Scientist: What are the target and the starting design?

Colleague: The target is a YceI-like lipid/polyisoprenoid-binding domain protein from Verrucomicrobiota: MVAAVALIAQAIAADSYTVDPAHSRVGFSARHFGISNVKGSFKEFAGKVVMDGDALKEATATIQVQSIDTGVAQRDNHLRTADFFDAATYPTITFKTKRVEQKGEEVVMIADFTMRGVTKELRLPVRLSKPIKDPWGNTRVGLEAKTKLNRKDYGIKYNDLLESGIPAVGDEIEIEINAEAIKDAPGKNTQPK

The starting design is a 63-residue minibinder: NEEKYRRLRFQFMAAMIDIGLQFNDRAAGKSGRERRAALRQYRRDMRRLRREYRRGLRRLAAQ

The two are predicted to dock like this:
Amino acid sequence: MVAAVALIAQAIAADSYTVDPAHSRVGFSARHFGISNVKGSFKEFAGKVVMDGDALKEATATIQVQSIDTGVAQRDNHLRTADFFDAATYPTITFKTKRVEQKGEEVVMIADFTMRGVTKELRLPVRLSKPIKDPWGNTRVGLEAKTKLNRKDYGIKYNDLLESGIPAVGDEIEIEINAEAIKDAPGKNTQPK
Amino acid sequence: NEEKYRRLRFQFMAAMIDIGLQFNDRAAGKSGRERRAALRQYRRDMRRLRREYRRGLRRLAAQ
Repeated sequence: MVAAVALIAQAIAADSYTVDPAHSRVGFSARHFGISNVKGSFKEFAGKVVMDGDALKEATATIQVQSIDTGVAQRDNHLRTADFFDAATYPTITFKTKRVEQKGEEVVMIADFTMRGVTKELRLPVRLSKPIKDPWGNTRVGLEAKTKLNRKDYGIKYNDLLESGIPAVGDEIEIEINAEAIKDAPGKNTQPK
Repeated sequence: NEEKYRRLRFQFMAAMIDIGLQFNDRAAGKSGRERRAALRQYRRDMRRLRREYRRGLRRLAAQ
């Protein structure tokens, strides 16, 4: 009856995929002195994506704030301080989907995004590839996402102004994610077939 | 044994996600002593995870 149908539907497992850090980048950029962009990335992160066939169902990720890299060691050290990320107090950035929406041809992740101890709902449009077989026999998917956020919404309020009144670091931060994920081996999160 | 290295990496990454989410849950809305306790647990968990991962890598390299 209805209960039996619900149990059968719950037995259908989705496929779990693990982000491949060798083919993934968690990047950002901000305006510097109003005249150029400083680009950086986080070098240590982990992510998991759940797919039902071609359909994205869930994504979770954690980023180690200490791994921030803008190419300048002194800048990276400053970014880890309480002026910015405060890595000693807030060592992780996390992303966990609440749901995934289809808007026309666009896939949008609706997620809890936590940075510097502040959690806000983030709407993240994503371009997702169909799963493919790579030359080593793994099933692989690609994921690309771009969005903007205001750093001050997360308590990152450093405001060192030039004589002209131009801030040293712009408030708007562009986020750019390029990732590949490899389908997990059978057994842990999927039933044997 | 490429499959064994991949499995070890999957375990490491899954645990890192769990530890990060657990920290957020423990630290949510907390300050002072309670937040410092959550940070200590997080640091302990991450040190253990990294140590276990390094040990696993050495074990596989010795095969």

All structures and binding effects here come from computation, not measurement.

Scientist: How does the binder sit?

Colleague: Its first helix lies across the target's strands, with binder M13, M16 and I17 around target A46, and L21 and N24 by target T94. From its second helix, R35, L39, Y42 and R43 meet the target's A88 to T92 stretch, while R50 forms a salt bridge with target E44.

Scientist: Take the claim that L21A binds better than the parent, our best design so far. Do you agree?

Colleague: No, it is predicted to bind far worse. Binder L21, in the first helix, rests against target T94. The alanine variant has no reliable placement, so I can only infer that a methyl group is too short to replace that contact.

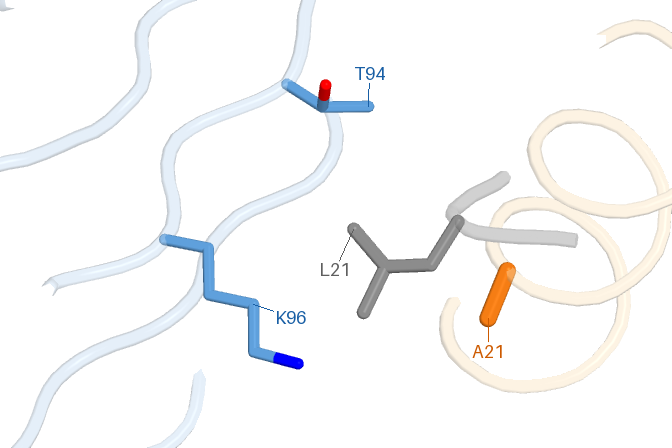
L21A beside target T94 and K96, with the old side chain gray, the new one orange and target residues blue. Throughout, dashed lines are the polar contacts of just the one model drawn; some don't hold up in repeat predictions, and the text doesn't count them.

Scientist: M13F and the parent bind about equally. True or false?

Colleague: False; predicted binding is much weaker. Methionine in the first helix touches target T18, P21 and A46. Phenylalanine keeps P21 and A46 but loses T18, and binder M16 and N24 lose contacts too. A rigid ring may fit this spot poorly.

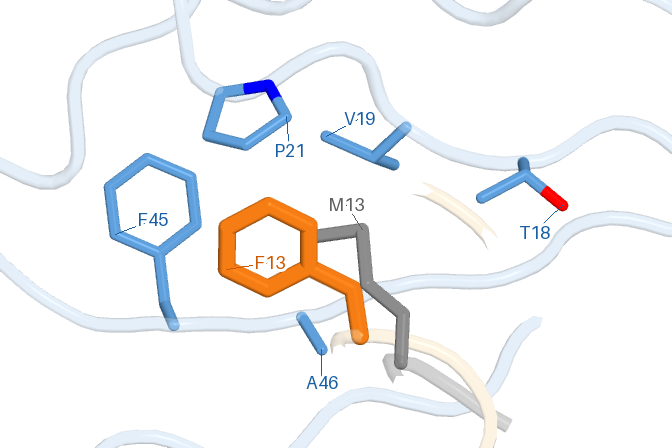
M13F near target T18, P21 and A46.

Scientist: Would F10Y+G20Q+R50Y tighten or loosen the grip?

Colleague: Loosen it greatly, the prediction says. In the parent, F10 touches target T18 and D184, G20 skims target T62, T92 and T94, and R50 pairs with target E44. The variant's position is uncertain. Crowding at 20 or losing the charge at 50 could matter, but no change can be singled out.

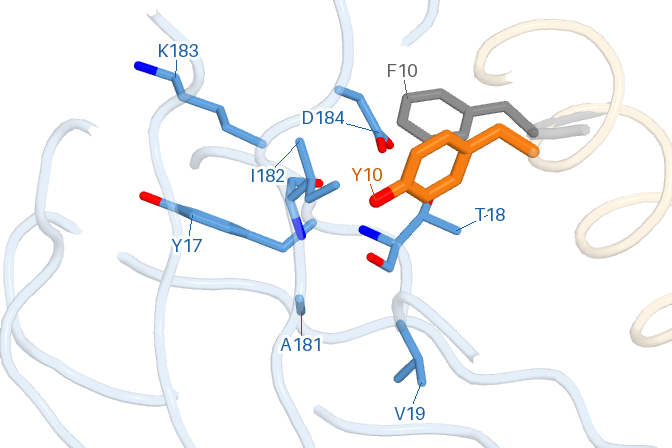
F10Y, with the variant laid onto the parent's pose, near target T18, I182 and D184.

Scientist: With L21I, is binding tightened or loosened?

Colleague: Loosened, as modelled. Isoleucine still meets target T94, while binder M16 loses target T62 and I17 gains a backbone hydrogen bond there. These contacts don't settle why. Given the alanine result, leucine's particular reach and shape may matter.

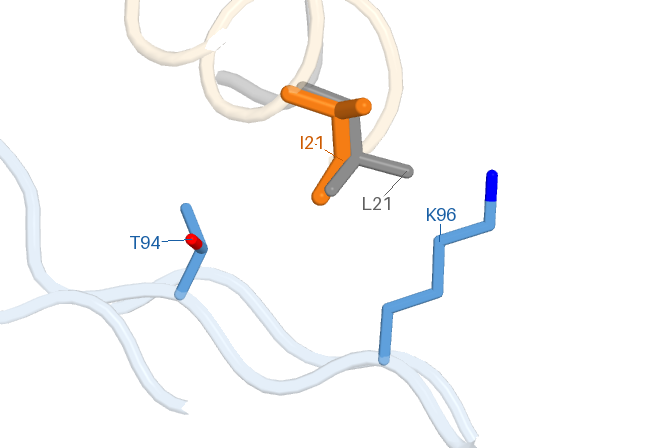
L21I beside target T94 and K96.

Scientist: What's the verdict on M16T?

Colleague: Unfavorable, with weaker binding expected. From the first helix, methionine spans target E44, A46, T62 and Q64. Threonine reaches only A46, so it is probably too short to cover this patch.

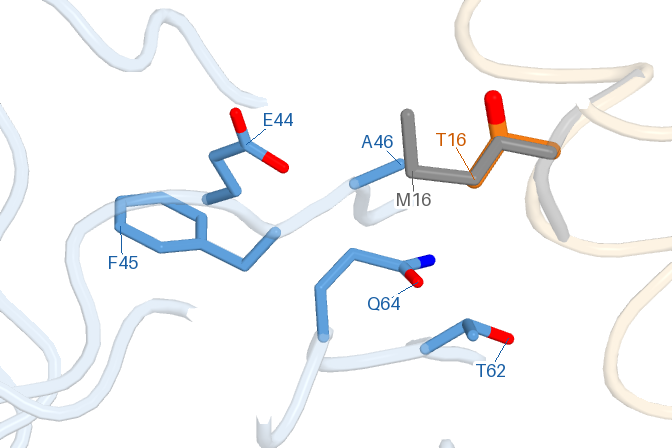
M16T facing target E44, A46, T62 and Q64.

Scientist: Suppose I claim M13L beats the parent.

Colleague: I agree, it is predicted to bind better, and it becomes the parent. Leucine keeps target P21 and A46 but loses T18, and binder F10 loses target D184. Those losses don't explain a gain. Phenylalanine touches the same residues, so leucine's smaller size or its good fit to a helix may be the difference.

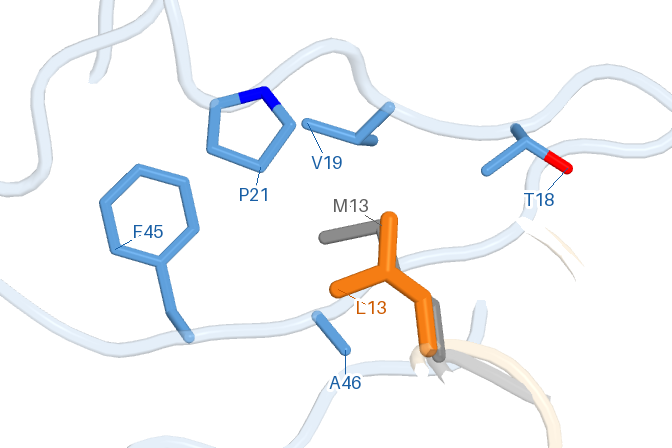
M13L near target T18, P21 and A46.

Scientist: Is it true that M16F+L39V binds about as well as this parent?

Colleague: False; computed binding improves, and both changes carry forward. Phenylalanine keeps target E44, A46 and Q64 and adds F45 and T62, plausibly because its flat ring covers more of the sheet. Valine, in the second helix, keeps leucine's contacts with target T89 and P91. Binder N24 and R43 lose hydrogen bonds, while I17 gains one. This step alone can't divide the credit.

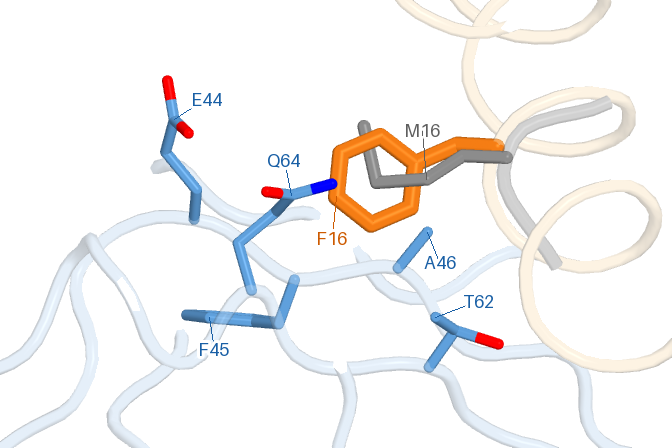
M16F facing target E44, F45, A46, T62 and Q64.

Scientist: Would I17V tighten the hold or loosen it?

Colleague: Tighten it, by prediction, so it joins the parent. Like isoleucine, valine meets target A46, G47 and K48 and keeps the backbone hydrogen bond to T62, but it adds T60 and A61. Binder D18 also gains a salt bridge with target K48. The smaller side chain may let the first helix settle more snugly.

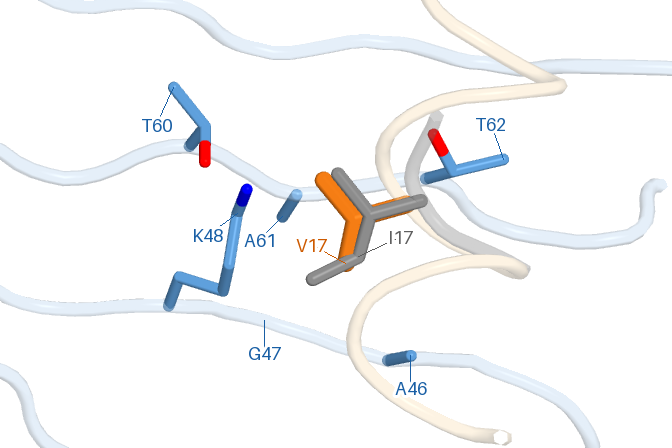
I17V among target A46, G47, K48, T60, A61 and T62.

Scientist: With F10Q, is binding tighter or looser?

Colleague: Seemingly neither; the prediction is about level, and the parent stays. Phenylalanine, early in the first helix, touches target T18, I182 and D184. Glutamine keeps D184 and hydrogen-bonds to the backbone of target A185, perhaps offsetting the lost nonpolar contact.

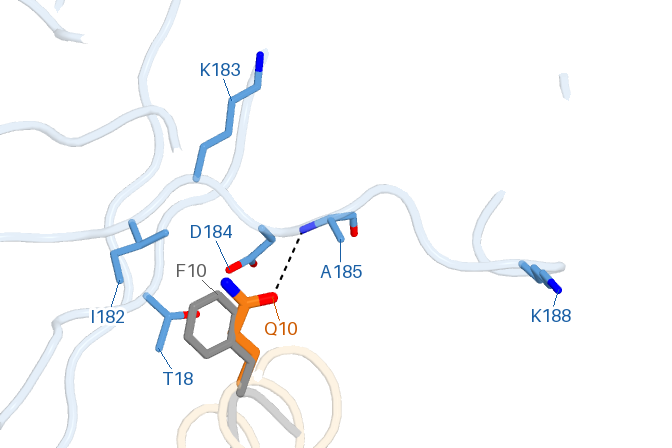
F10Q near target T18, I182, D184 and A185.

Scientist: And the verdict on F16L?

Colleague: Strongly unfavorable in the prediction. The ring's spread over target E44, F45, A46, T62 and Q64 shrinks to A46 alone, and binder F10, V17 and N24 also lose contacts. Being hydrophobic apparently isn't enough here.

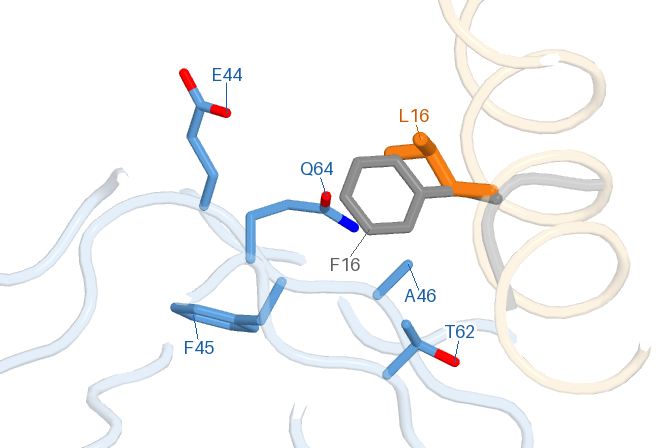
F16L facing target E44, F45, A46, T62 and Q64.

Scientist: F16G binds better than the parent. Agree or disagree?

Colleague: Disagree; it is expected to bind worse. Glycine gives up the ring's patch and only grazes target T62, and binder R50 loses its salt bridge with target E44. Lost coverage is a likely cause, though the contacts don't explain why leucine fares worse still.

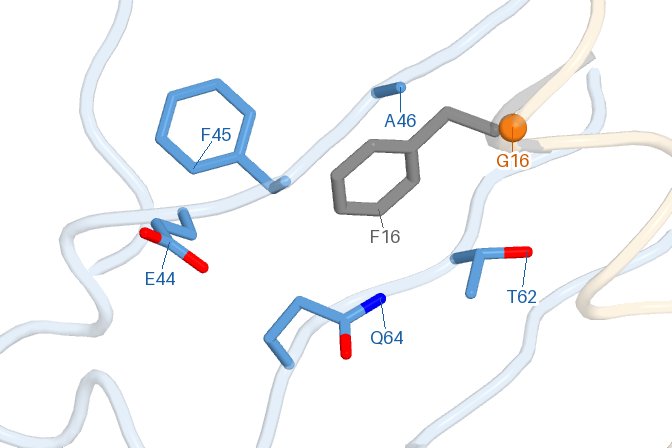
F16G facing target E44, F45, A46, T62 and Q64.

Scientist: F16M and the parent are about equal. True?

Colleague: False; modelled binding is weaker. Methionine keeps target E44, F45, A46 and Q64 but misses T62, and binder V17 loses target T60 and A61. Since V39 stays in place, this suggests the ring itself contributes to the earlier paired gain.

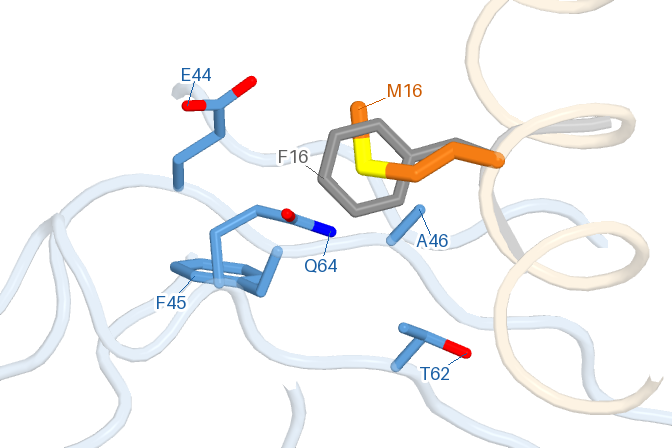
F16M facing target E44, F45, A46, T62 and Q64.

Scientist: Would F10Y+L13R+G20A strengthen or weaken the grip?

Colleague: Weaken it sharply, according to the prediction. The variant has no trustworthy docking to compare. Arginine puts a long, charged chain where leucine meets target T18, P21 and A46, tyrosine adds a hydroxyl near target D184, and alanine adds bulk near target T62. Any of them could be responsible.

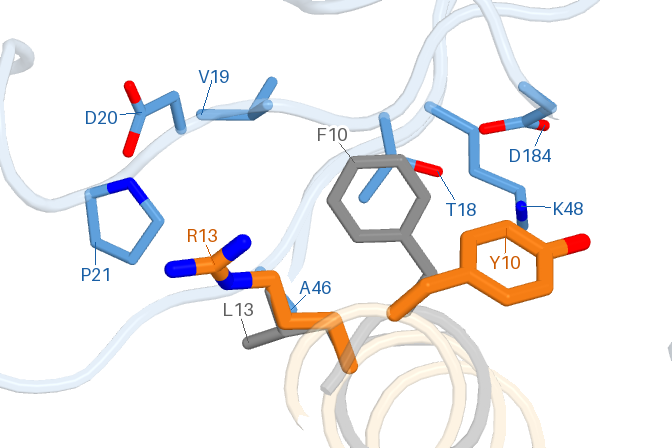
F10Y+L13R near target T18, P21, A46 and D184.

Scientist: With L13N, does binding tighten or loosen?

Colleague: It loosens, by the look of the model. Asparagine keeps target T18 and hydrogen-bonds to the backbone of G47, but leaves P21 and A46. That bond seems a poor trade for leucine's nonpolar contact.

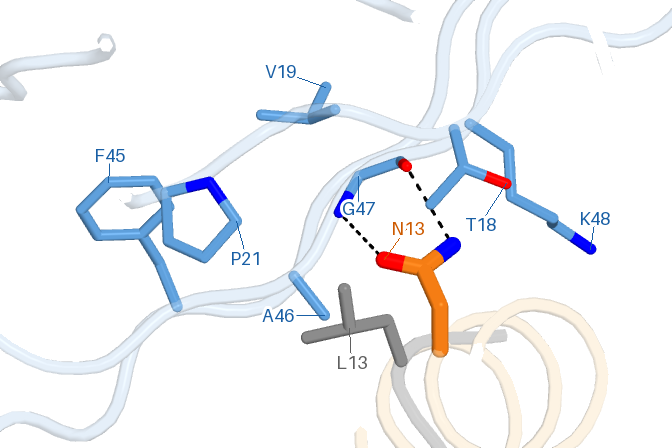
L13N near target T18, P21, A46 and G47.

Scientist: What's the call on F10A?

Colleague: Indifferent: no real change is predicted, so the parent stays. Alanine keeps target T18 and loses I182 and D184, while binder R6 picks up target N138. Together with the glutamine result, this suggests the ring at 10 is dispensable.

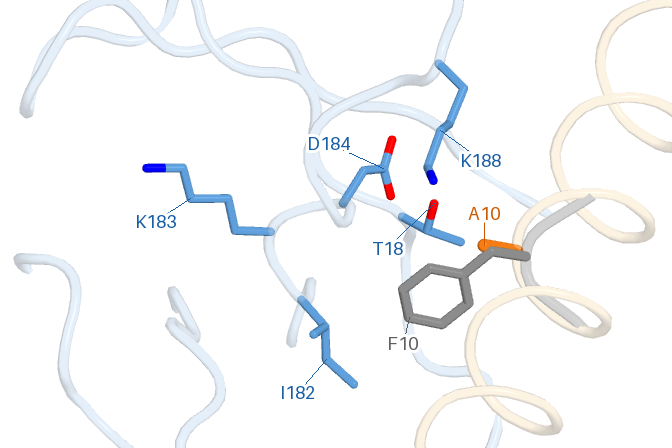
F10A near target T18, I182 and D184.

Scientist: Say I claim F10Q+A14S+N24T improves on the parent.

Colleague: Agreed, it is predicted to bind better, and all three changes carry forward. Q10 again trades target T18 and I182 for the A185 backbone bond. A14 only brushes target K48, whereas serine hydrogen-bonds to it. Threonine at 24 still touches target T114, but the hydrogen bond moves from there to T94. Since F10Q alone is neutral, the gain probably involves the new hydroxyls, though neither is tested separately.

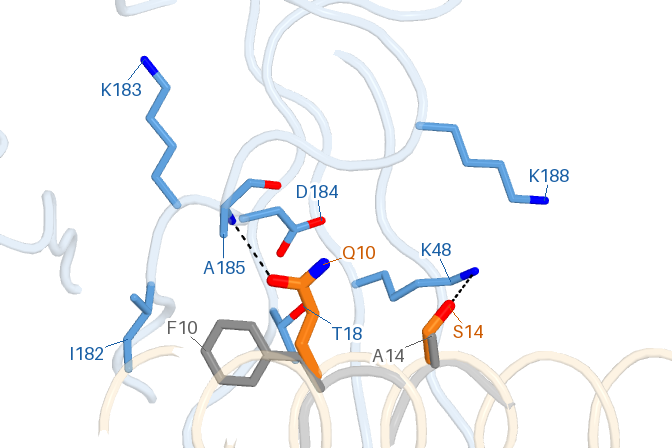
F10Q+A14S near target T18, K48, D184 and A185.

Scientist: G20S+Y42I binds about as well as the parent. True or false?

Colleague: False; computed binding drops. Serine hydrogen-bonds to target T62, which glycine only skims, but binder V17 loses its backbone bond there. In the second helix, Y42 bonds to target Q64 and lies against P91 and T92; isoleucine loses that bond and scarcely reaches the other two. Either change could be costly.

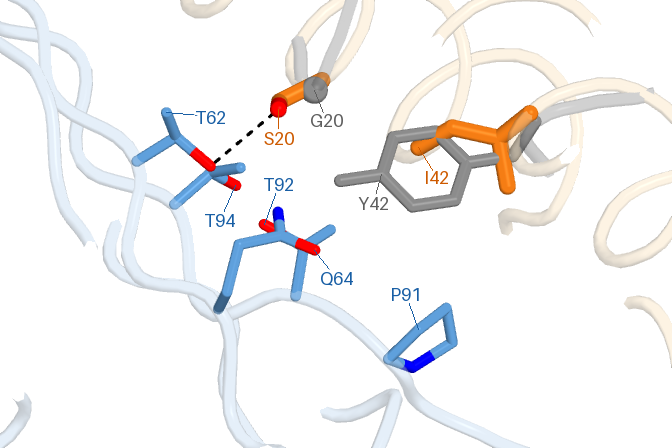
G20S+Y42I near target T62, Q64, P91 and T92.

Scientist: Which design is best overall?

Colleague: The one carrying F10Q+M13L+A14S+M16F+I17V+N24T+L39V, with a confidently modelled interface and far better predicted binding than the start: NEEKYRRLRQQFLSAFVDIGLQFTDRAAGKSGRERRAAVRQYRRDMRRLRREYRRGLRRLAAQ

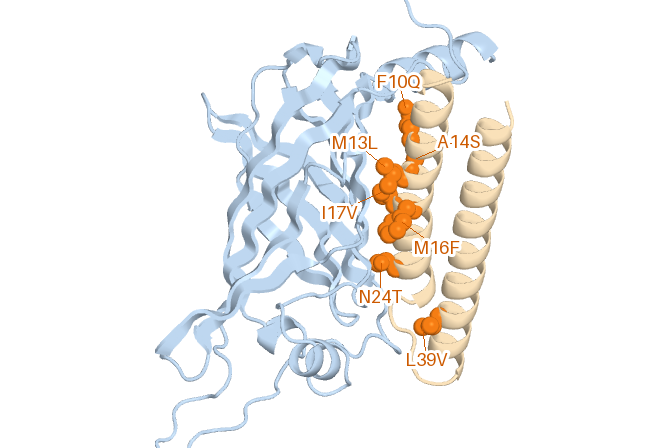
The final complex, with the target pale blue, the binder pale orange and side chains that differ from the start as orange spheres.

Scientist: So what does this target want from a binder?

Colleague: The predictions favor a first helix with closely fitted nonpolar side chains: L13 by target P21 and A46, a broad aromatic F16 across target F45, A46, T62 and Q64, a compact V17 by target G47, and L21 against target T94. Around these, they favor polar partners, with S14 and D18 at target K48 and T24 at target T94, though their separate worth is unknown. Position 10 tolerates glutamine or alanine.

They disfavor phenylalanine or asparagine at 13, the non-aromatic replacements tried at 16, and alanine or isoleucine at 21. G20, Y42 and R50 are prudent to keep, although the evidence against replacing them comes only from combined changes.